Biochemist: The target is ATP synthase subunit delta from Chloroflexota: MPATASTRDTAGRRYALALIEIARADGDADSWLEAVDGLSSLTSESRFVDSLQADGMTDDAFVAIVRRVVLGATAKQLNLFRLLRQKGRLSLGRSIASYFRELLDEERSVLRAVVTTAVELDAQREAAVKDRLQQQTGRTVEIETRVDPSILGGMTVRVGDQLVDGSTRTRLRNLRSSLERAAL

The starting design is a 66-residue minibinder: MSPSKRRRFKRALARMIKGLMDALNAVEEMMEIDDGGEYAEELPEMQAILIRLLTIAYVHFFPDSD

In silico complex, binder last:
Amino acid sequence: MPATASTRDTAGRRYALALIEIARADGDADSWLEAVDGLSSLTSESRFVDSLQADGMTDDAFVAIVRRVVLGATAKQLNLFRLLRQKGRLSLGRSIASYFRELLDEERSVLRAVVTTAVELDAQREAAVKDRLQQQTGRTVEIETRVDPSILGGMTVRVGDQLVDGSTRTRLRNLRSSLERAAL
Amino acid sequence: MSPSKRRRFKRALARMIKGLMDALNAVEEMMEIDDGGEYAEELPEMQAILIRLLTIAYVHFFPDSD
């Protein structure tokens, strides 16, 4: 089974929570972000994870491989990777990186938005969407764009693992309606 | 720290890491069995605490002991 690891694994979130505290105390969160991003790439497929966790893989070989992918990995960062390997949890790499970025963005008041449109946005329109989101939220916004022709007219916006504009606003309206129907 | 105290510290660290790893493995097995059932609140909280302790132990101490 391919290790197309979920960005939403709750065990990965728990590792990310521990790491954000360590990174905050050491004042090196950007370095940790680079490290977990590299971990995510290194462990992107189940066959890579299987190889790295195999009984024949020595610690020295593991470290050598990690250092080729995560240039400048610190001793603490290598120790995290050793922990995950020892636990058999290298497959959490994508989830850890995703949650760590979310936690760091929240600390820095950055909104990361995934904007889905029916047709591809050019750079000018993408900048306009970013500026609008920043005006509406009062926060710095980083945008990732996606194209889904099946949506009929307009766009949807997702912040982290929550839908904010299209679907999130619809979910808030639907939630309100559901609570009103339940006669709370 | 003297060389003999450093060796004793490393042995204690190894014992602590093994204990934390065993506990985490056990909690995760219990979570798999319970599957969000009777202990749906307690077991994930225990997992989070053990992950935090184990991460601290690895990141800050292992293999930093000179």

How does it sit?

Structural biologist: All structures and binding outcomes here are computed predictions, not measurements. The binder's second helix runs from target R14, which P44, Q47, A48 and I51 meet, to a pocket where V59 touches target I22, W32, K76 and L80. Binder Y58 lies against target R82 and L83. From the first helix, M21, L24, N25 and E28 gather around target K87.

Biochemist: For the first round, how would you categorise M21→E/P63→Q?

Structural biologist: Strongly affinity-reducing, by prediction. Binder M21 rests against target Q86 and K87, whereas glutamate only grazes Q86. Loop position 63 loses its faint contacts, and binder L54 leaves target L83. Lost nonpolar packing is a plausible cause.

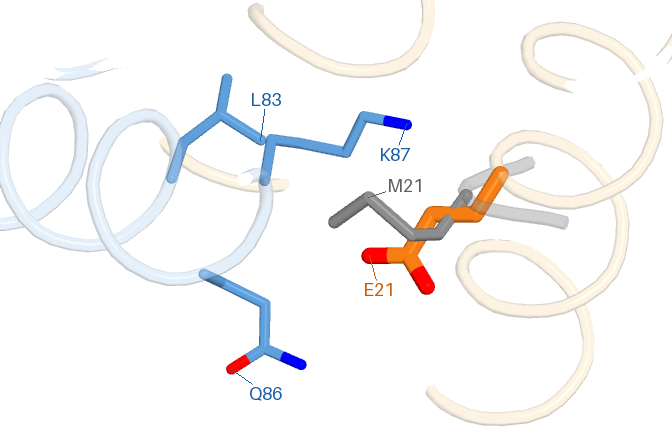
M21→E beside target Q86 and K87, with the old side chain gray, the new one orange and target residues blue. These views use one predicted model apiece and draw its polar contacts as dashes; the text goes by what most predictions agree on, which may be fewer bonds.

Biochemist: Would M21→F/I51→V bind better or worse than the starting design?

Structural biologist: Worse, in the model. Phenylalanine still meets target Q86 and K87, and valine target R14 and Y15, though binder P44 loses its backbone hydrogen bond to R14. Such similar contacts explain little.

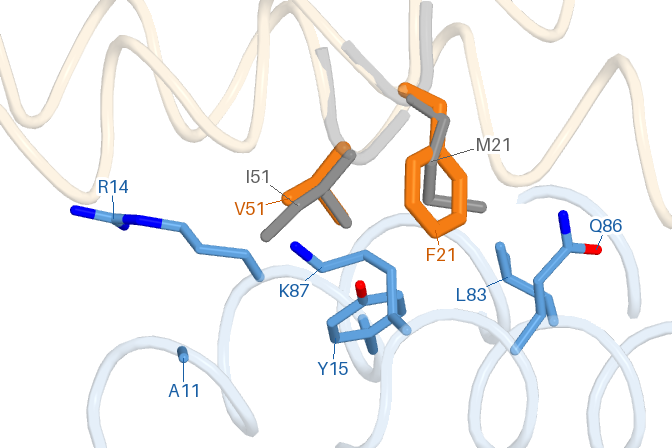
M21→F/I51→V with target R14, Y15, Q86 and K87.

Biochemist: If P44→D/D64→G were the only difference, would binding stay the same?

Structural biologist: No, it is predicted to increase, making this the incumbent, the design to build on. Aspartate 44 replaces a backbone hydrogen bond to target R14 with a salt bridge. In the binder's loop, G64 brushes target N79 and R82, and F62 settles against both. Either mutation could be responsible.

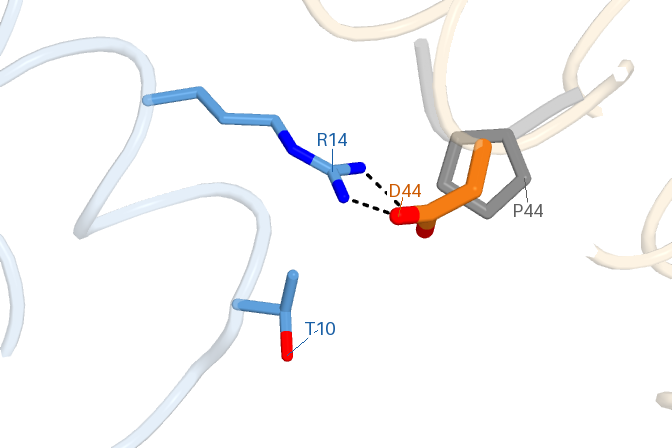
P44→D with target T10 and R14.

Biochemist: How does E28→G/D44→E classify?

Structural biologist: As a large loss of predicted affinity. Glycine gives up binder E28's salt bridges to target K87 and R89, and may loosen the first helix. Glutamate 44 still pairs with target R14, so suspicion falls mainly on position 28.

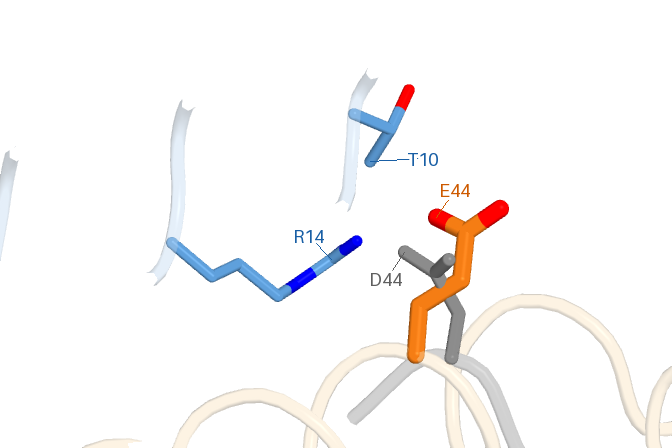
D44→E with target T10 and R14.

Biochemist: Is V59→W/F62→D better or worse than the incumbent?

Structural biologist: Far worse, as modelled. Tryptophan reaches target D26 but loses L80, suggesting it is too bulky to seat as valine does. Aspartate 62 hydrogen-bonds to target N79 but lacks phenylalanine's packing there and on R82.

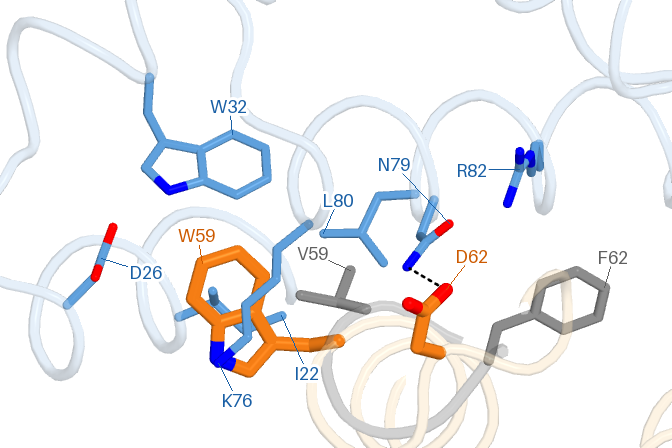
V59→W/F62→D with target D26, N79, L80 and R82.

Biochemist: Would R52→K/V59→I leave binding unchanged?

Structural biologist: No, it is expected to decrease. Lysine forms a salt bridge with target E21, which arginine only skimmed, and isoleucine keeps valine's pocket partners. The contacts don't account for the decline.

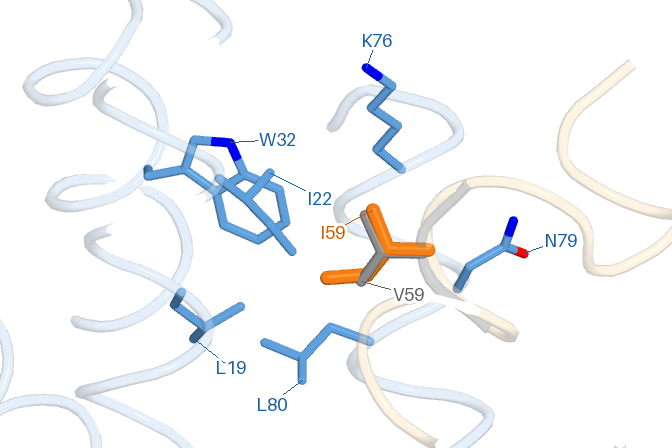
V59→I with target I22, W32, K76 and L80.

Biochemist: What category fits E28→W/H60→D?

Structural biologist: Sharply affinity-reducing, the model predicts. The variant has no reliable placement, so its contacts are unknown. Tryptophan cannot replace E28's charge pairing with target K87 and R89, while binder H60 had only slight contact with target I22 and K76.

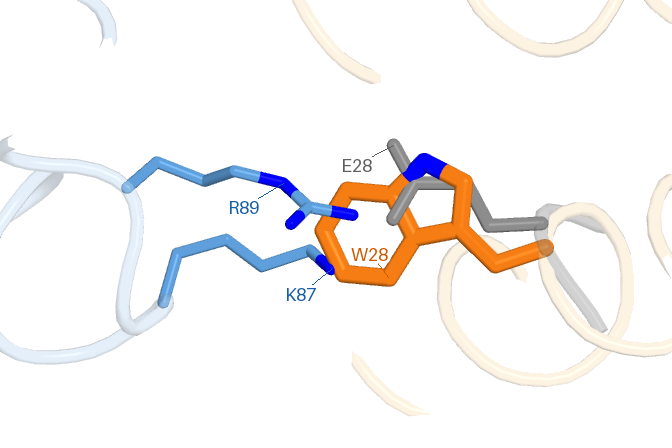
E28→W, laid onto the earlier design's pose, with target K87 and R89.

Biochemist: Would V59→L/H60→L bind more or less tightly?

Structural biologist: Less tightly, by prediction. Leucine 59 trades target K76 for N79, and leucine 60 packs against K76, which histidine hardly reached. Farther off, binder D44 loses its salt bridge to target R14, perhaps because the helix shifts.

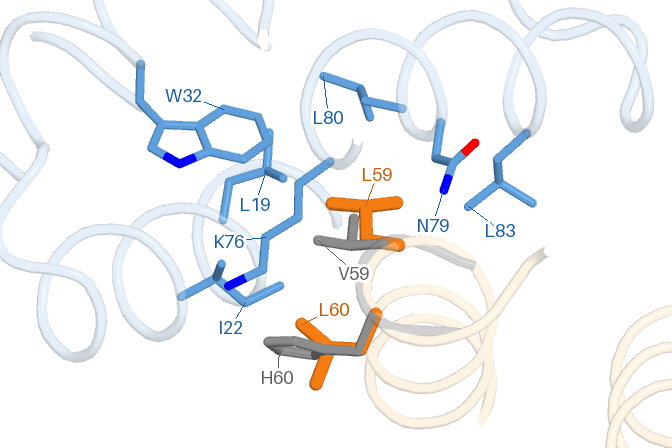
V59→L/H60→L with target I22, W32, K76 and N79.

Biochemist: With only R52→E/Y58→L changed, does binding hold steady?

Structural biologist: No, computed binding falls steeply, and the binder's position becomes uncertain. Leucine may not cover target R82 and L83 as the tyrosine ring does, and glutamate 52 could repel target E21.

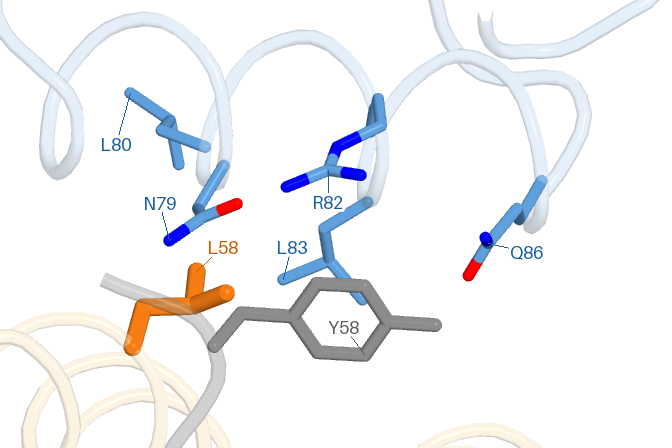
Y58→L with target N79, R82 and L83.

Biochemist: Is N25→Q/R52→H enhancing, reducing or neutral?

Structural biologist: It greatly reduces predicted affinity. Binder N25's hydrogen bond to target K87 fades to a glancing touch with the longer glutamine. Histidine gains packing and a hydrogen bond at target E21, but binder D44's salt bridge to target R14 disappears. Those losses may outweigh the gains.

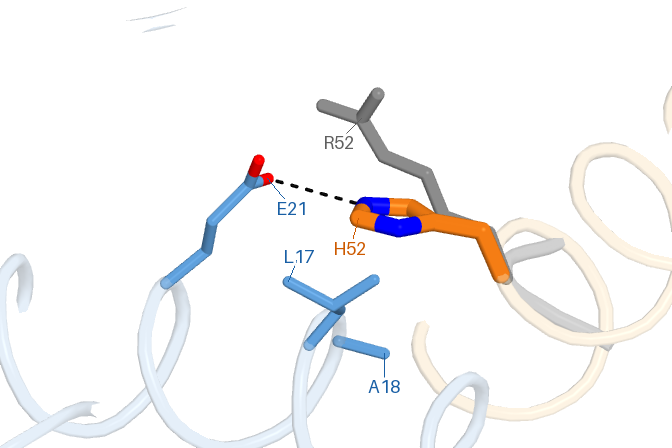
R52→H with target A18 and E21.

Biochemist: Does N25→D/V59→I beat the incumbent or trail it?

Structural biologist: It trails in modelled binding. Aspartate turns the hydrogen bond to target K87 into a salt bridge, and isoleucine keeps the pocket contacts while adding a backbone bond to target N79. Both rounds with isoleucine 59 decline, hinting at a poorer fit, but neither isolates it.

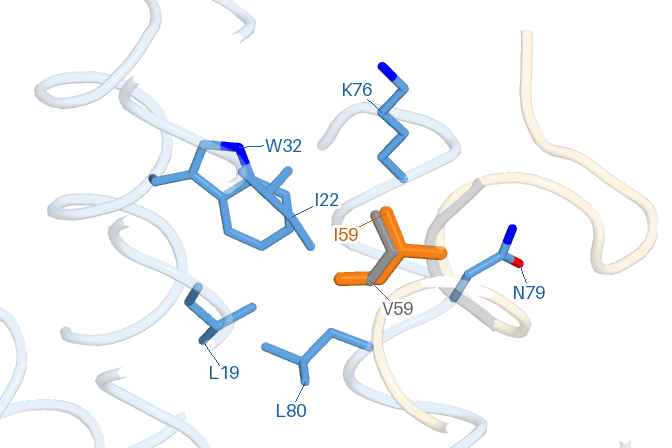
V59→I with target I22, W32, N79 and L80.

Biochemist: Would binding be the same with Y58→D/V59→D?

Structural biologist: No, a large drop is predicted, with no dependable bound arrangement. The original side chains cover target I22, W32, L80 and L83, and burying carboxylates on that greasy surface is probably costly.

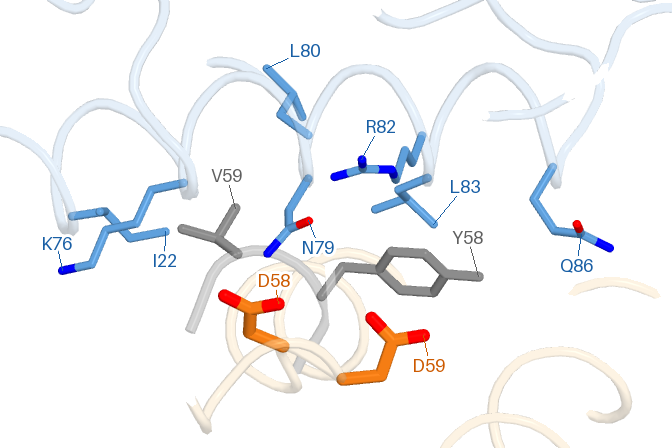
Y58→D/V59→D, laid onto the earlier design's pose, with target I22, L80 and L83.

Biochemist: How would you class Q47→M/I51→T?

Structural biologist: Roughly affinity-neutral in the model, so the incumbent stays. Methionine leans on target R14 where glutamine made a hydrogen bond. The smaller threonine keeps target R14 and Y15 but loses A11. Both may be tolerated, or their effects may cancel.

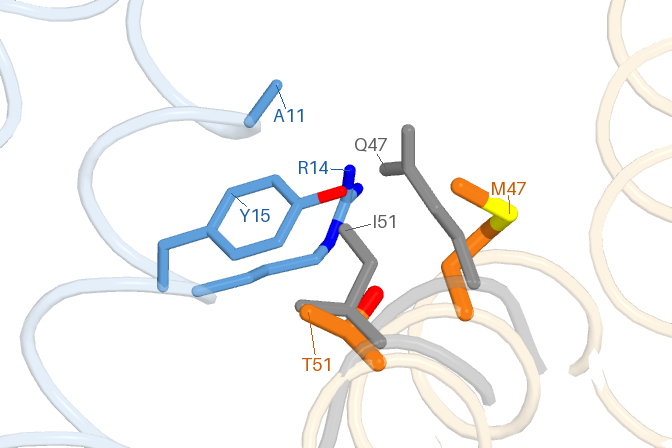
Q47→M/I51→T with target A11, R14 and Y15.

Biochemist: Better or worse with R52→Q/F62→D?

Structural biologist: Much worse, by prediction. Glutamine firms up a light contact with target A18, while aspartate exchanges F62's packing and backbone bond to target N79 for a salt bridge to target R82. Aspartate 62 again accompanies a large loss, though never on its own.

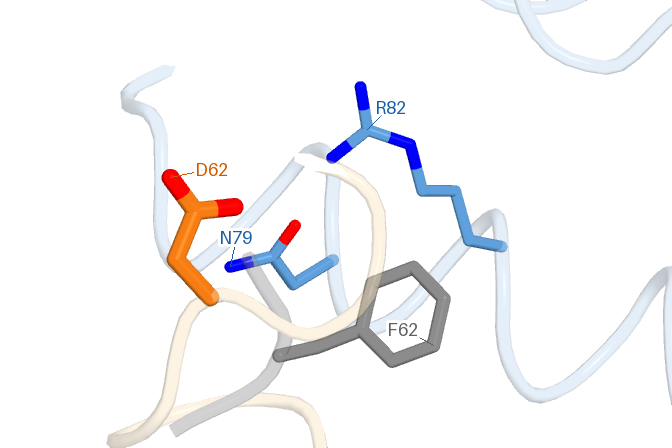
F62→D with target N79 and R82.

Biochemist: If A48→W/L54→Y were the sole change, would binding match the incumbent's?

Structural biologist: No, it is expected to fall a long way. Tryptophan keeps alanine's contact with target R14 and adds L17, and tyrosine stays on target L83. However, binder Y58 loses its backbone bond to target N79, so the added bulk may displace the helix.

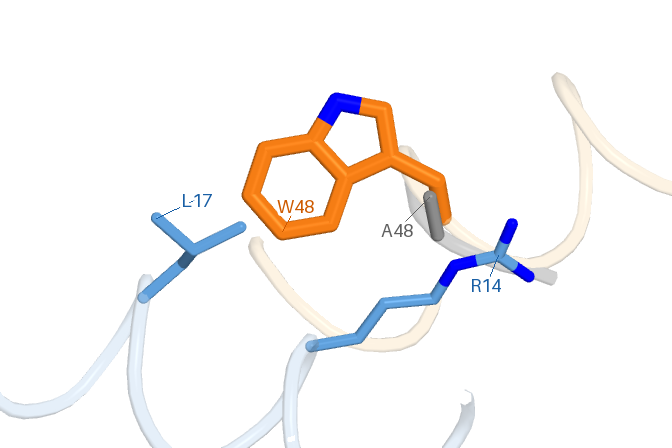
A48→W with target R14 and L17.

Biochemist: Which category does D35→P/F62→G belong in?

Structural biologist: Affinity-enhancing, as predicted, and it becomes the incumbent. Loop position 35 makes no lasting target contact before or after. Glycine 62 gives up phenylalanine's contacts and merely brushes target N79, yet binder Y58 now packs there, I56 meets target I22, and D44 adds a backbone bond to target R14. Either loop change might help the helix seat.

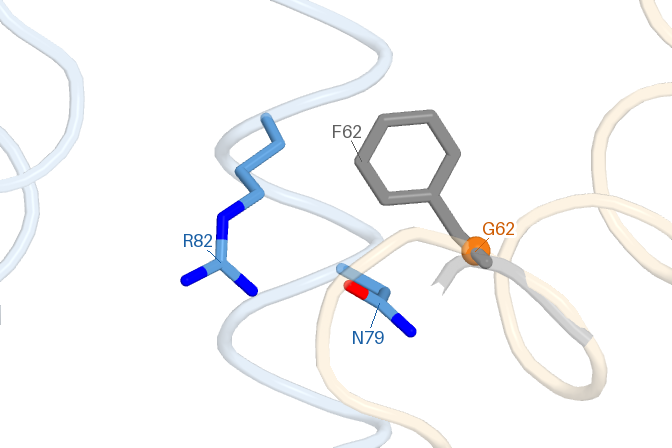
F62→G with target N79 and R82.

Biochemist: Would Q47→E/I56→R bind better or worse than that?

Structural biologist: Neither; predicted binding is about the same, and the incumbent stands. Glutamate converts the hydrogen bond to target R14 into a salt bridge, and arginine pairs with target E21 while retaining I22. The cost of stripping water from those charges may offset the attraction.

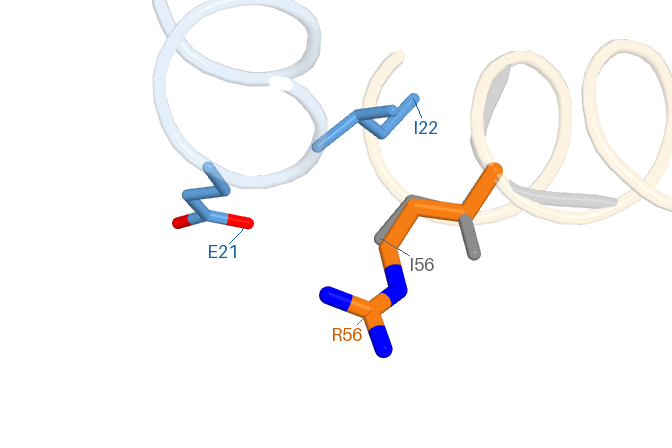
I56→R with target E21 and I22.

Biochemist: Would A48→E/V59→F leave binding where it is?

Structural biologist: No, modelled binding drops sharply. Glutamate touches target R14 as alanine did, without a salt bridge. Phenylalanine, like tryptophan earlier, reaches target D26 and loses L80, while binder I56 leaves target I22. A ring here may prop the helix away.

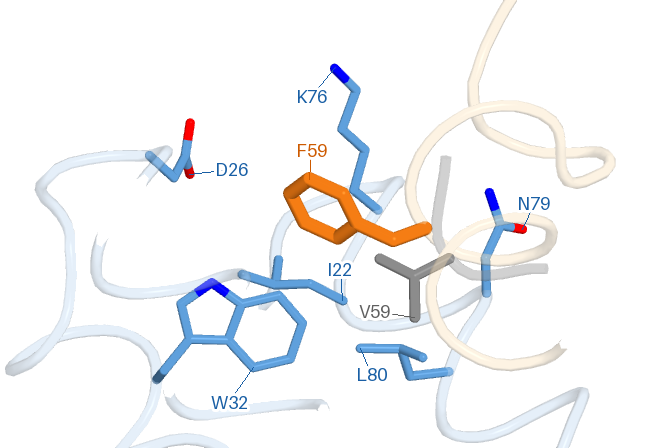
V59→F with target I22, D26, W32 and L80.

Biochemist: Which design is best overall?

Structural biologist: The one carrying D35→P/P44→D/F62→G/D64→G, predicted to bind far better than the start: MSPSKRRRFKRALARMIKGLMDALNAVEEMMEIDPGGEYAEELDEMQAILIRLLTIAYVHFGPGSD

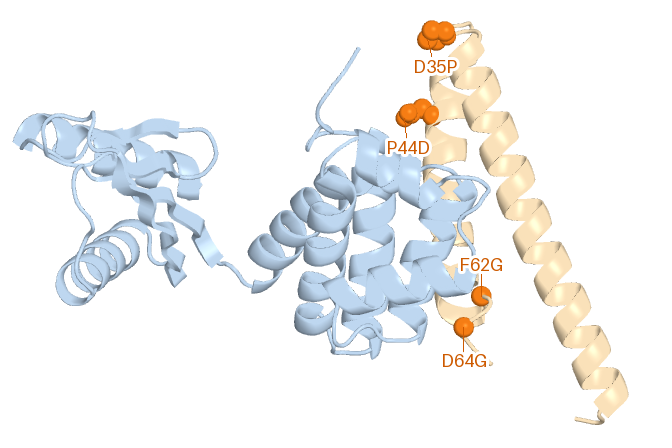
The final complex, target pale blue and binder pale orange, with side chains that differ from the start as orange spheres.

Biochemist: So what does this target want from a binder?

Structural biologist: The mutations come in pairs, so preferences at single positions are inferences. The predictions favor a nonpolar centre: binder Y58 across target R82 and L83, and a compact V59 among target I22, W32 and L80. They favor acids at the flanks, binder E28 for target K87 and R89 and binder D44 for target R14, with binder M21 packing and N25 hydrogen-bonding at K87. The favored loops have proline at 35 and glycines at 62 and 64, while binder positions 47, 51 and 56 show some latitude.

The predictions disfavor variants that remove binder E28 or Y58, enlarge or charge V59, add bulk at 48 and 54, or put aspartate at 62. An extra salt bridge is no guarantee of better predicted binding.